User: The target is a YCII-related domain-containing protein from Dothideomycetes.

Target sequence: MLSSSLARSSAGRIFRAPPALSPSRSSGVNVVRPRSQVRSVTAATRTMATSTGKKLEWLAVIPDHEGAIQKRLEVRSKHLEGVMPLHAENKIVMGGAFFSHPPAEGETPPPMIGSALVVYAETKEEVMQILEKDIYNTSGVWDLSKIQIWPFKSAVRSDISATA

Starting minibinder sequence: NERREKIEKEKKELLNEFAKKMDKFSDIRIKLFKAGISVDSEAIKAVMEAEDKYVEKFRKRMDKLNKLLQ

A model of the two together, with the target as the first chain:
């Protein structure tokens, strides 16, 4: 009875296509105007592109400042009130506290030491703007200087709060 | 030391009581949000005012205990 487990699979993958060559469309038909002289673009104006980029998830883990538990409790309901619209808009798609240890039965307050969130946004800068406006940051709960943040892709999610 | 331990225990009990009450305020705000109540409504304003008053009362109680530890 032999081995059954060996995960060794690497298929040839050289078939990553080379860059697809887009056909050049020089339809000499459409001379788009010769623009030998257009009013020069105003070089001093840099138009920030409207956000048409692709959104992705960002995993953010934000430790609290040491000793922040009292302040965290003081402002938690206001934090949740700010988060709920963002969740409804699909900007924060998961959020919660993490703990220094698994809470014991009956342990209150829970031993919260930070937050973990998944934010759906185009750029890290957009994520940071959302986090910076949060009352947990402005009231001194989160230590954003210690944030860990990565682009992220959820592969599975379960709903574990169905009963209440 | 026995006195200090007792005061530290009272602080933990106070923080526990506070955490439970703040959870209730959060639940009320979540219910109002799910019901579509505007954040500018009189209902949300009343909850905010009650919450702020409770937080101030808790701070005074905790400050008293901290002063006893100085």
């Amino acid at each position: 009875m032999l081995s059954s487990s060996l995960a060794r699979s690497s298929a040839g993958r050289i078939f990553r296509a080379p860059p697809a060559l887009s056909p050049s469309r020089s339809s000499g038909v459409n001379v788009v105007r010769p623009r030998s002289q257009v009013r020069s673009v105003t070089a001093a104006t840099r138009t920030m592109a409207t956000s048409t980029g692709k959104k992705l998830e960002w995993l953010a883990v934000i430790p609290d400042h040491e000793g922040a538990i009292q302040k965290r409790l003081e402002v938690r309901s206001k934090h949740l009130e700010g988060v709920m619209p963002l969740h409804a808009e699909n900007k924060i798609v998961m959020g919660g506290a993490f703990f220094s240890h698994p809470p014991a039965e009956g342990e209150t307050p829970p031993p919260m030491i930070g937050s973990a969130l998944v934010v759906y946004a185009e750029t890290k800068e957009e994520v940071m703007q959302i986090l910076e406006k949060d009352i947990y940051n402005t009231s001194g709960v989160w230590d954003l200087s210690k944030i860990q943040i990565w682009p992220f892709k959820s592969a599975v999610r379960s709903d574990i709060s169905a009963t209440a | 030391n026995e006195r200090r331990e007792k005061i530290e225990k009272e602080k933990k009990e106070l923080l526990n009581e506070f955490a439970k009450k703040m959870d209730k305020f959060s639940d009320i705000r979540i219910k109002l949000f799910k019901a579509g109540i505007s954040v500018d409504s009189e209902a949300i304003k009343a909850v905010m005012e009650a919450e702020d008053k409770y937080v101030e009362k808790f701070r005074k109680r905790m400050d008293k205990l901290n002063k006893l530890l100085q």

Reply: All structures and changes in binding described here are predictions, not measurements.

User: If the starting binder acquires F to L at position 18 and M to E at position 22, which way does binding move?

Reply: Upward, by prediction, and this mutant becomes the reference. Both positions lie in the binder's first helix. L18 keeps the ring's contacts with target L73 and E74. Where M22 only grazed the target, E22 rests against L73 and hydrogen bonds to S77, including its backbone. That polar pairing may help, but the two mutations are not separated.

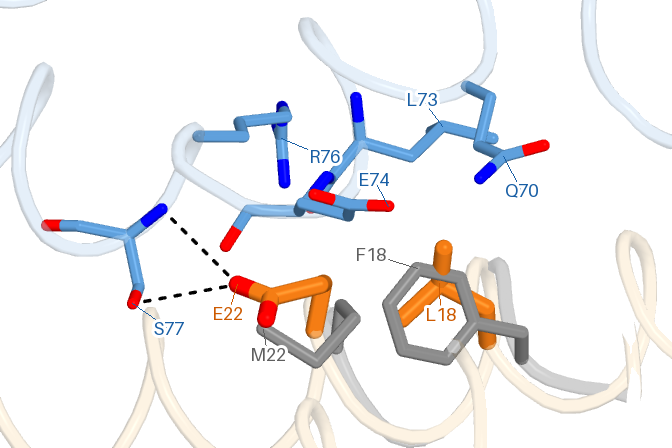
F to L at position 18 and M to E at position 22 are shown near target L73, E74 and S77, with old side chains gray, new ones orange and target residues blue. Each close-up shows one of several predicted models, with close polar atoms joined by dashes; the text goes by what most predictions agree on, which may be fewer bonds.

User: Can I order V to I at position 55 without worrying about losing binding?

Reply: Yes, binding is expected to improve, so I55 joins the reference. This second-helix position touches target E74 before and after. The extra carbon may fill the space better, though no new partner appears.

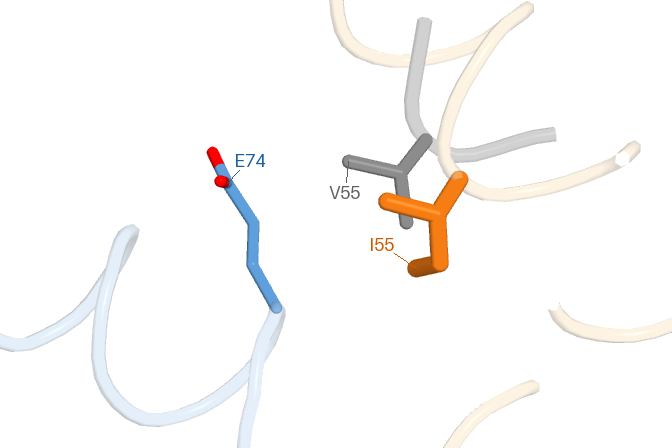
V to I at position 55 is shown beside target E74.

User: Judge the mutant with R to Q at position 29 and E to K at position 49: does binding drop?

Reply: No, predicted binding climbs, and both mutations are kept. In the first helix, R29's salt bridge to target E81 gives way to a hydrogen bond from Q29 to the backbone of target S77. Binder I30, V39 and M48 gain contacts with target L80, P85 and S77, respectively, while binder L18 loses E74. The smaller glutamine may let its neighbours settle closer. Position 49, in the second helix, has no lasting contact either way, but its charge reversal could still contribute.

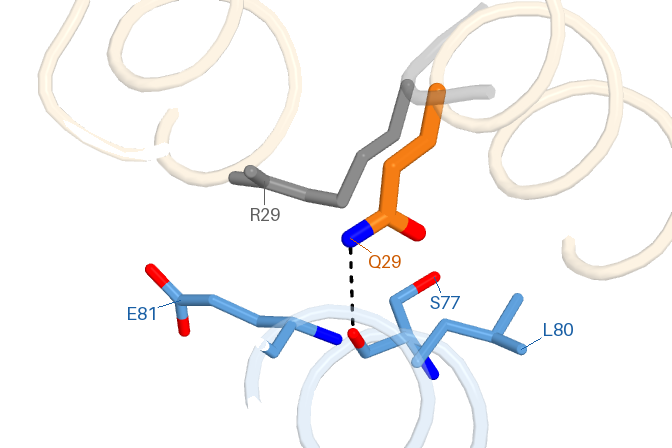
R to Q at position 29 is shown with target S77, L80 and E81.

User: Do F to M at position 58 and M to Q at position 62 disrupt association with the target?

Reply: Yes, modelled association is severely disrupted, and the reference stands. In the second helix, F58 lies against target Q70 and E74, whereas M58 finds no stable partner. Q62 turns a faint touch on Q70 into a hydrogen bond, which apparently cannot replace the ring's broad surface.

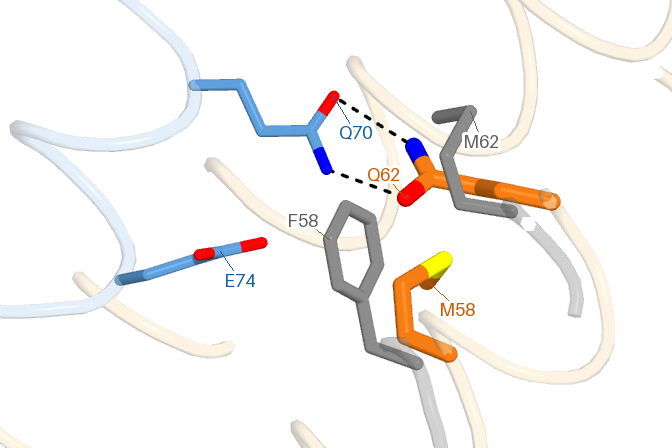
F to M at position 58 and M to Q at position 62 are shown with target Q70 and E74.

User: Suppose the reference acquires A to I at position 19 and E to N at position 51. Where does binding go?

Reply: Downward, according to the prediction, so neither is kept. In the first helix, I19 retains target L73 but trades P109 for P110. In the second, N51 preserves the hydrogen bond to target S77. Binder D23 even gains a salt bridge to target R76. A poorer fit against the proline-containing loop is plausible, but either mutation could be responsible.

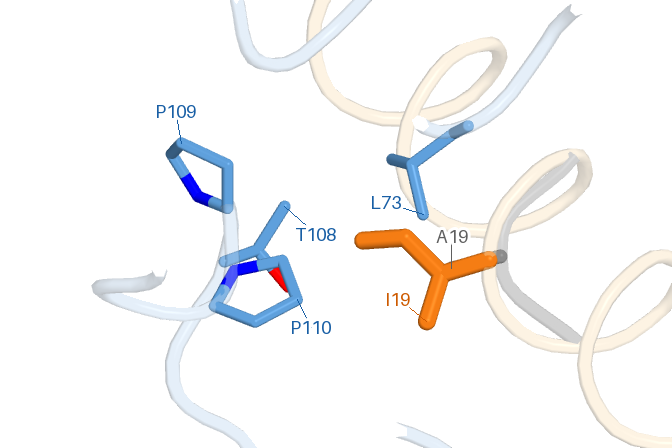
A to I at position 19 is shown near target L73, P109 and P110, with the old binder overlaid on the new pose.

User: Is L to V at position 15 safe to order?

Reply: Yes, predicted binding holds about steady, though the reference keeps L15. This first-helix leucine reaches target Q70, L73 and P109, while the shorter valine reaches only Q70. The contacts do not explain why that costs so little.

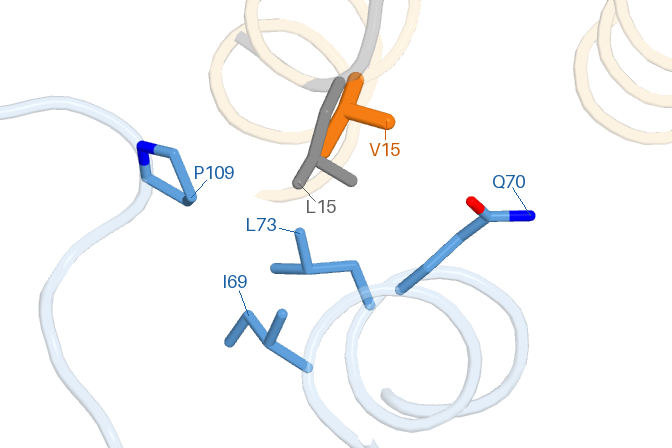
L to V at position 15 is shown with target Q70, L73 and P109.

User: Judge Q to R at position 29 with F to S at position 33: does binding drop?

Reply: Yes, computed binding drops sharply, leaving the reference unchanged. R29 regains its salt bridge to target E81 and keeps the backbone bond to S77. Further along the first helix, S33 only brushes target M84, which F33 leaned against. Binder I30, V39 and M48 also lose target L80, P85 and S77. Lost nonpolar contact probably outweighs the salt bridge, though neither mutation is isolated.

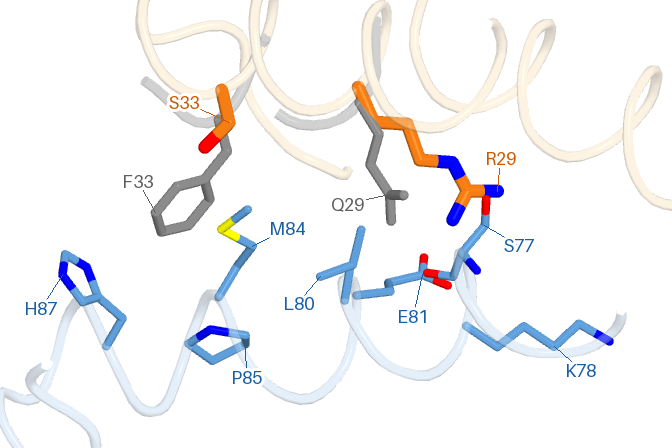
Q to R at position 29 and F to S at position 33 are shown with target S77, E81 and M84.

User: Do N to A at position 16 and I to Y at position 44 disrupt association?

Reply: No, they are predicted to promote it, and both enter the reference. A16, in the first helix, touches target T108 as asparagine did. In the second helix, I44 had no regular partner, but Y44 lies against target E81 and hydrogen bonds to it. Binder K20 gains target T108, while binder V39 and M48 lose P85 and K78. Tyrosine's reach and hydroxyl offer a plausible explanation, although A16 may share the credit.

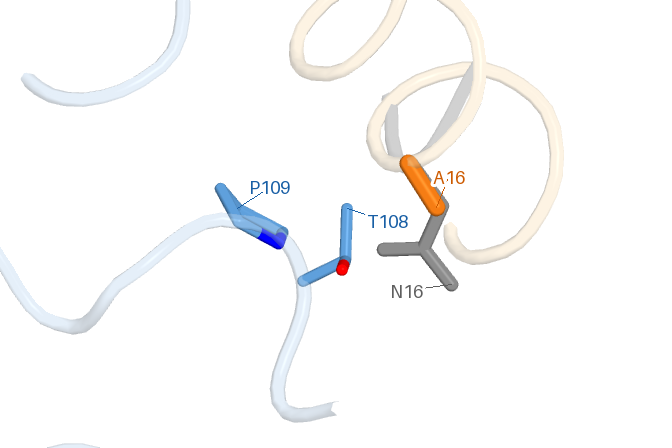
N to A at position 16 is shown beside target T108 and P109.

User: If the reference acquires L to A at position 15, which direction does binding move?

Reply: Far downward in the prediction, so L15 stays. Alanine gives up target Q70, L73 and P109. Binder A16 and K20 also lose target T108, and binder A19 loses L73, although binder E22 gains it. Since valine is tolerated, alanine seems to fall below the size needed to support this end of the interface.

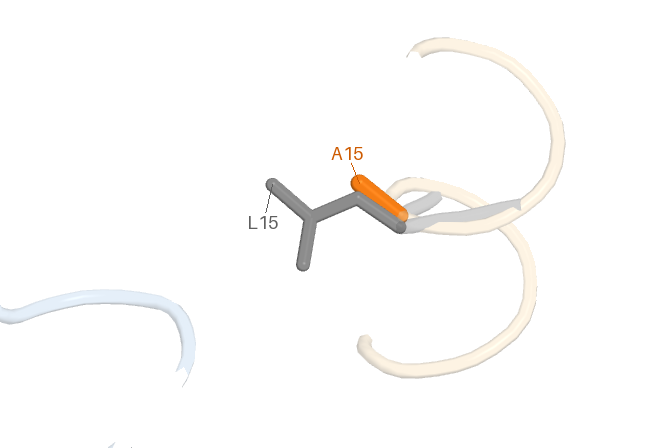
L to A at position 15 is shown with the old binder overlaid on the new pose and no target residue near enough to draw.

User: Can I order A to Y at position 19 and F to Y at position 33 without losing binding?

Reply: Yes, binding is expected to hold steady, but neither is carried forward. Y19 keeps target L73 and P109 and adds T108 and P110. Y33 keeps target M84 and hydrogen bonds to H87 and the backbone of A88. Meanwhile, binder E22 loses its salt bridge to target R76, and binder Y44 its hydrogen bond to target E81. The gains and losses may cancel.

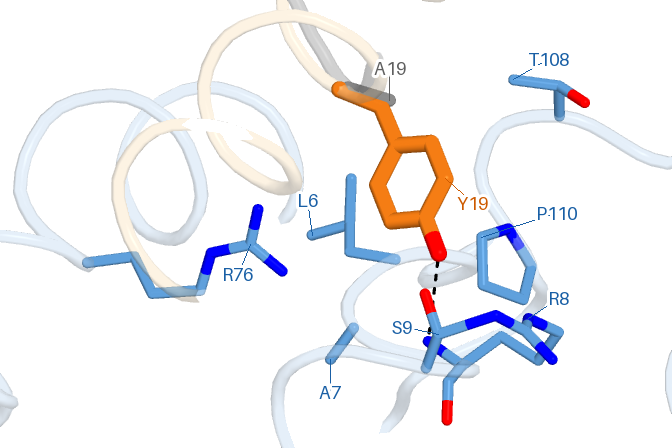
A to Y at position 19 is shown near target R76, T108, P110 and L6 through S9, with the old binder overlaid on the new pose.

User: Judge L to Y at position 18 with K to F at position 20: does binding drop?

Reply: Yes, predicted binding drops, and the reference stands. Y18 keeps target L73, hydrogen bonds to its backbone and adds E74. Nearby in the first helix, F20 scarcely reaches target T108, where K20 rested. That loss may matter, or position 18 may prefer leucine to a ring; the pair leaves this open.

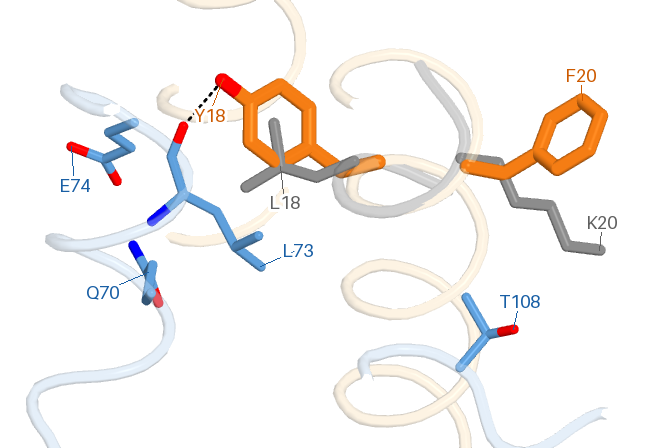
L to Y at position 18 and K to F at position 20 are shown with target L73, E74 and T108.

User: Does E to D at position 22 disrupt association?

Reply: No, modelled association is essentially unaffected, and E22 remains in the reference. Both acids sit against target R76 and form a salt bridge with it, suggesting that the shorter side chain still puts its charge within reach.

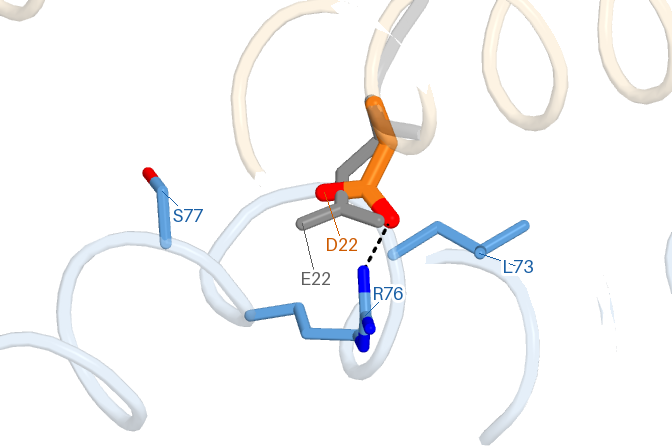
E to D at position 22 is shown near target L73, R76 and S77, with the old binder overlaid on the new pose.

User: Which way would binding move with A to L at position 19?

Reply: Steeply downward, by prediction, so A19 stays. Alanine nestles against target L73 and P109, whereas leucine meets P110 instead. Binder L15, K20 and E22 lose close contact with target L73, T108 and R76, and new polar contacts from binder D23 and Q29 do not compensate. Leucine may disturb how the helix sits. Bulk alone is an unlikely explanation, since the mutant containing Y19 holds steady.

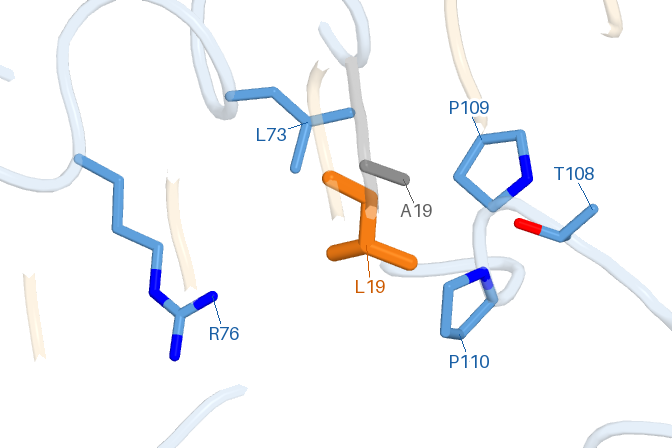
A to L at position 19 is shown with target L73, P109 and P110.

User: Can I safely order L to Y at position 15 with M to F at position 48?

Reply: No, binding is predicted to fall greatly, and neither is kept. In the reference, L15 touches target Q70, L73 and P109, and second-helix M48 touches target S77. The mutant cannot be placed reliably on the target, so there are no new contacts to interpret.

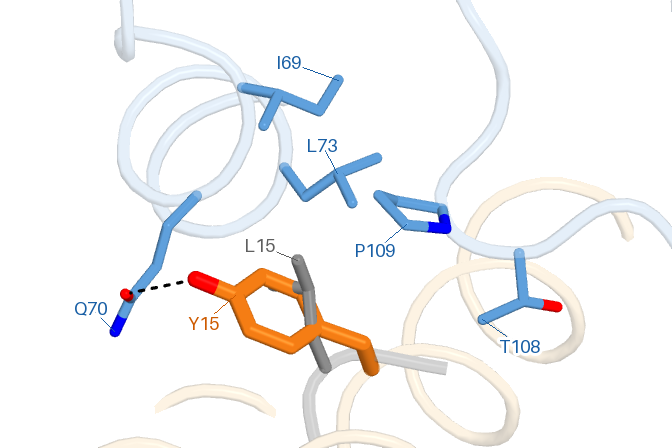
L to Y at position 15, from the double mutant, is shown with target Q70, L73 and P109.

User: Judge L to Y at position 15 alone: does binding drop?

Reply: Yes, computed binding drops heavily, and L15 is retained. Y15 hydrogen bonds to target Q70 and keeps P109, but loses L73. The binder shifts, with its A19 leaving target L73 and P109 and its K20 leaving T108, despite some new contacts elsewhere. The ring seems too large for this site. It is damaging without F48, whose own effect remains unknown.

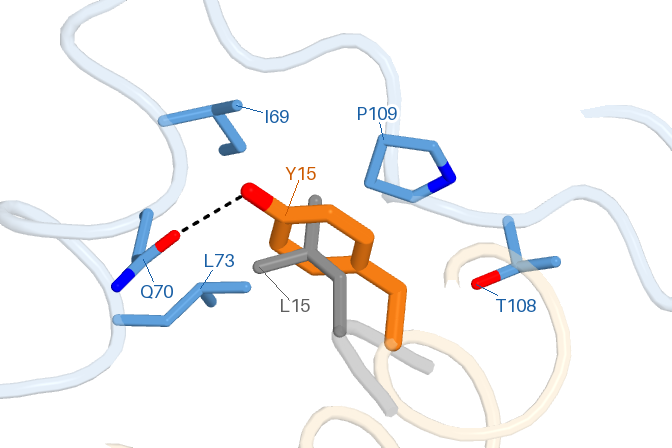
L to Y at position 15 is shown with target Q70, L73, T108 and P109.

User: Do L to I at position 15 and F to G at position 25 disrupt association?

Reply: No, predicted association is about the same, and the reference is unchanged. I15 keeps target Q70 and P109 but not L73. In the same helix, F25 only skimmed target S77, so glycine removes little contact. Binder E22 loses its salt bridge to target R76, while binder M48 and I55 gain target K78 and E74. A medium aliphatic side chain again appears sufficient at position 15.

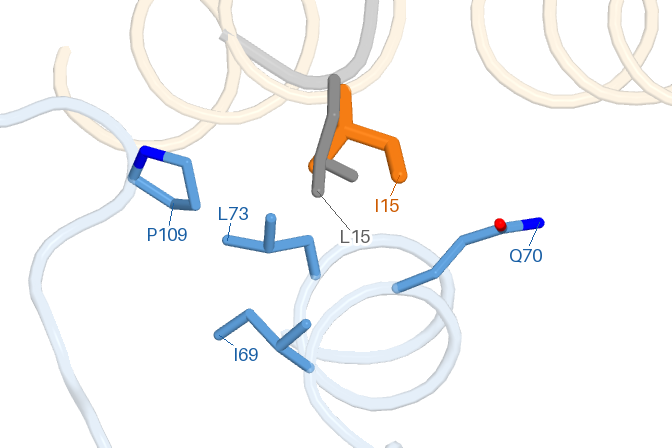
L to I at position 15 is shown with target Q70, L73 and P109.

User: Which design is best overall, and what does this target want from a binder?

Reply: The best carries A16, L18, E22, Q29, Y44, K49 and I55. It is predicted to bind far better than the starting design, with a confidently modelled interface.

Final sequence: NERREKIEKEKKELLAELAKKEDKFSDIQIKLFKAGISVDSEAYKAVMKAEDKYIEKFRKRMDKLNKLLQ

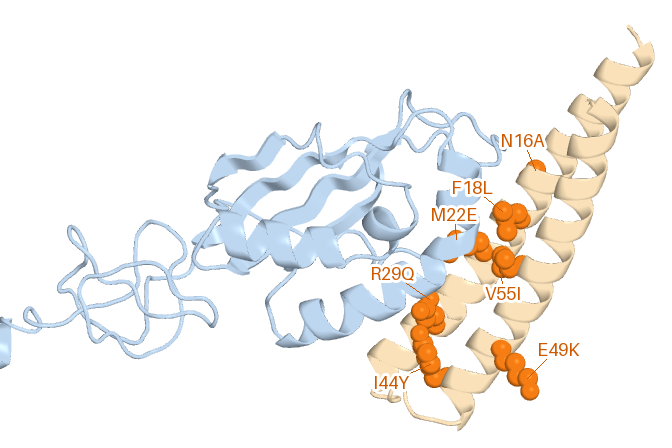
The final complex is shown with the target pale blue, the binder pale orange and side chains that differ from the start as orange spheres.

The predictions favor a compact nonpolar face on the binder's first helix against target Q70, L73 and the T108–P109 loop. That means leucine, valine or isoleucine at position 15, with L18 and A19 beside it. Further along, they favor an acid at position 22 for target R76, Q29 for the backbone of target S77, and an aromatic ring at position 33 for target M84. On the second helix, they favor Y44 against target E81, isoleucine over valine at position 55, and F58 against target Q70 and E74. Binder D52 and R59 form salt bridges to target K78 and E74, though neither is varied.

The predictions argue most directly against alanine or tyrosine at position 15 and leucine at position 19. They also disfavor removing the rings at positions 33 and 58, although that evidence, like the support for L18, Q29 and Y44, comes from paired mutations. Overall, they favor adding polar contacts only where the existing close fit survives.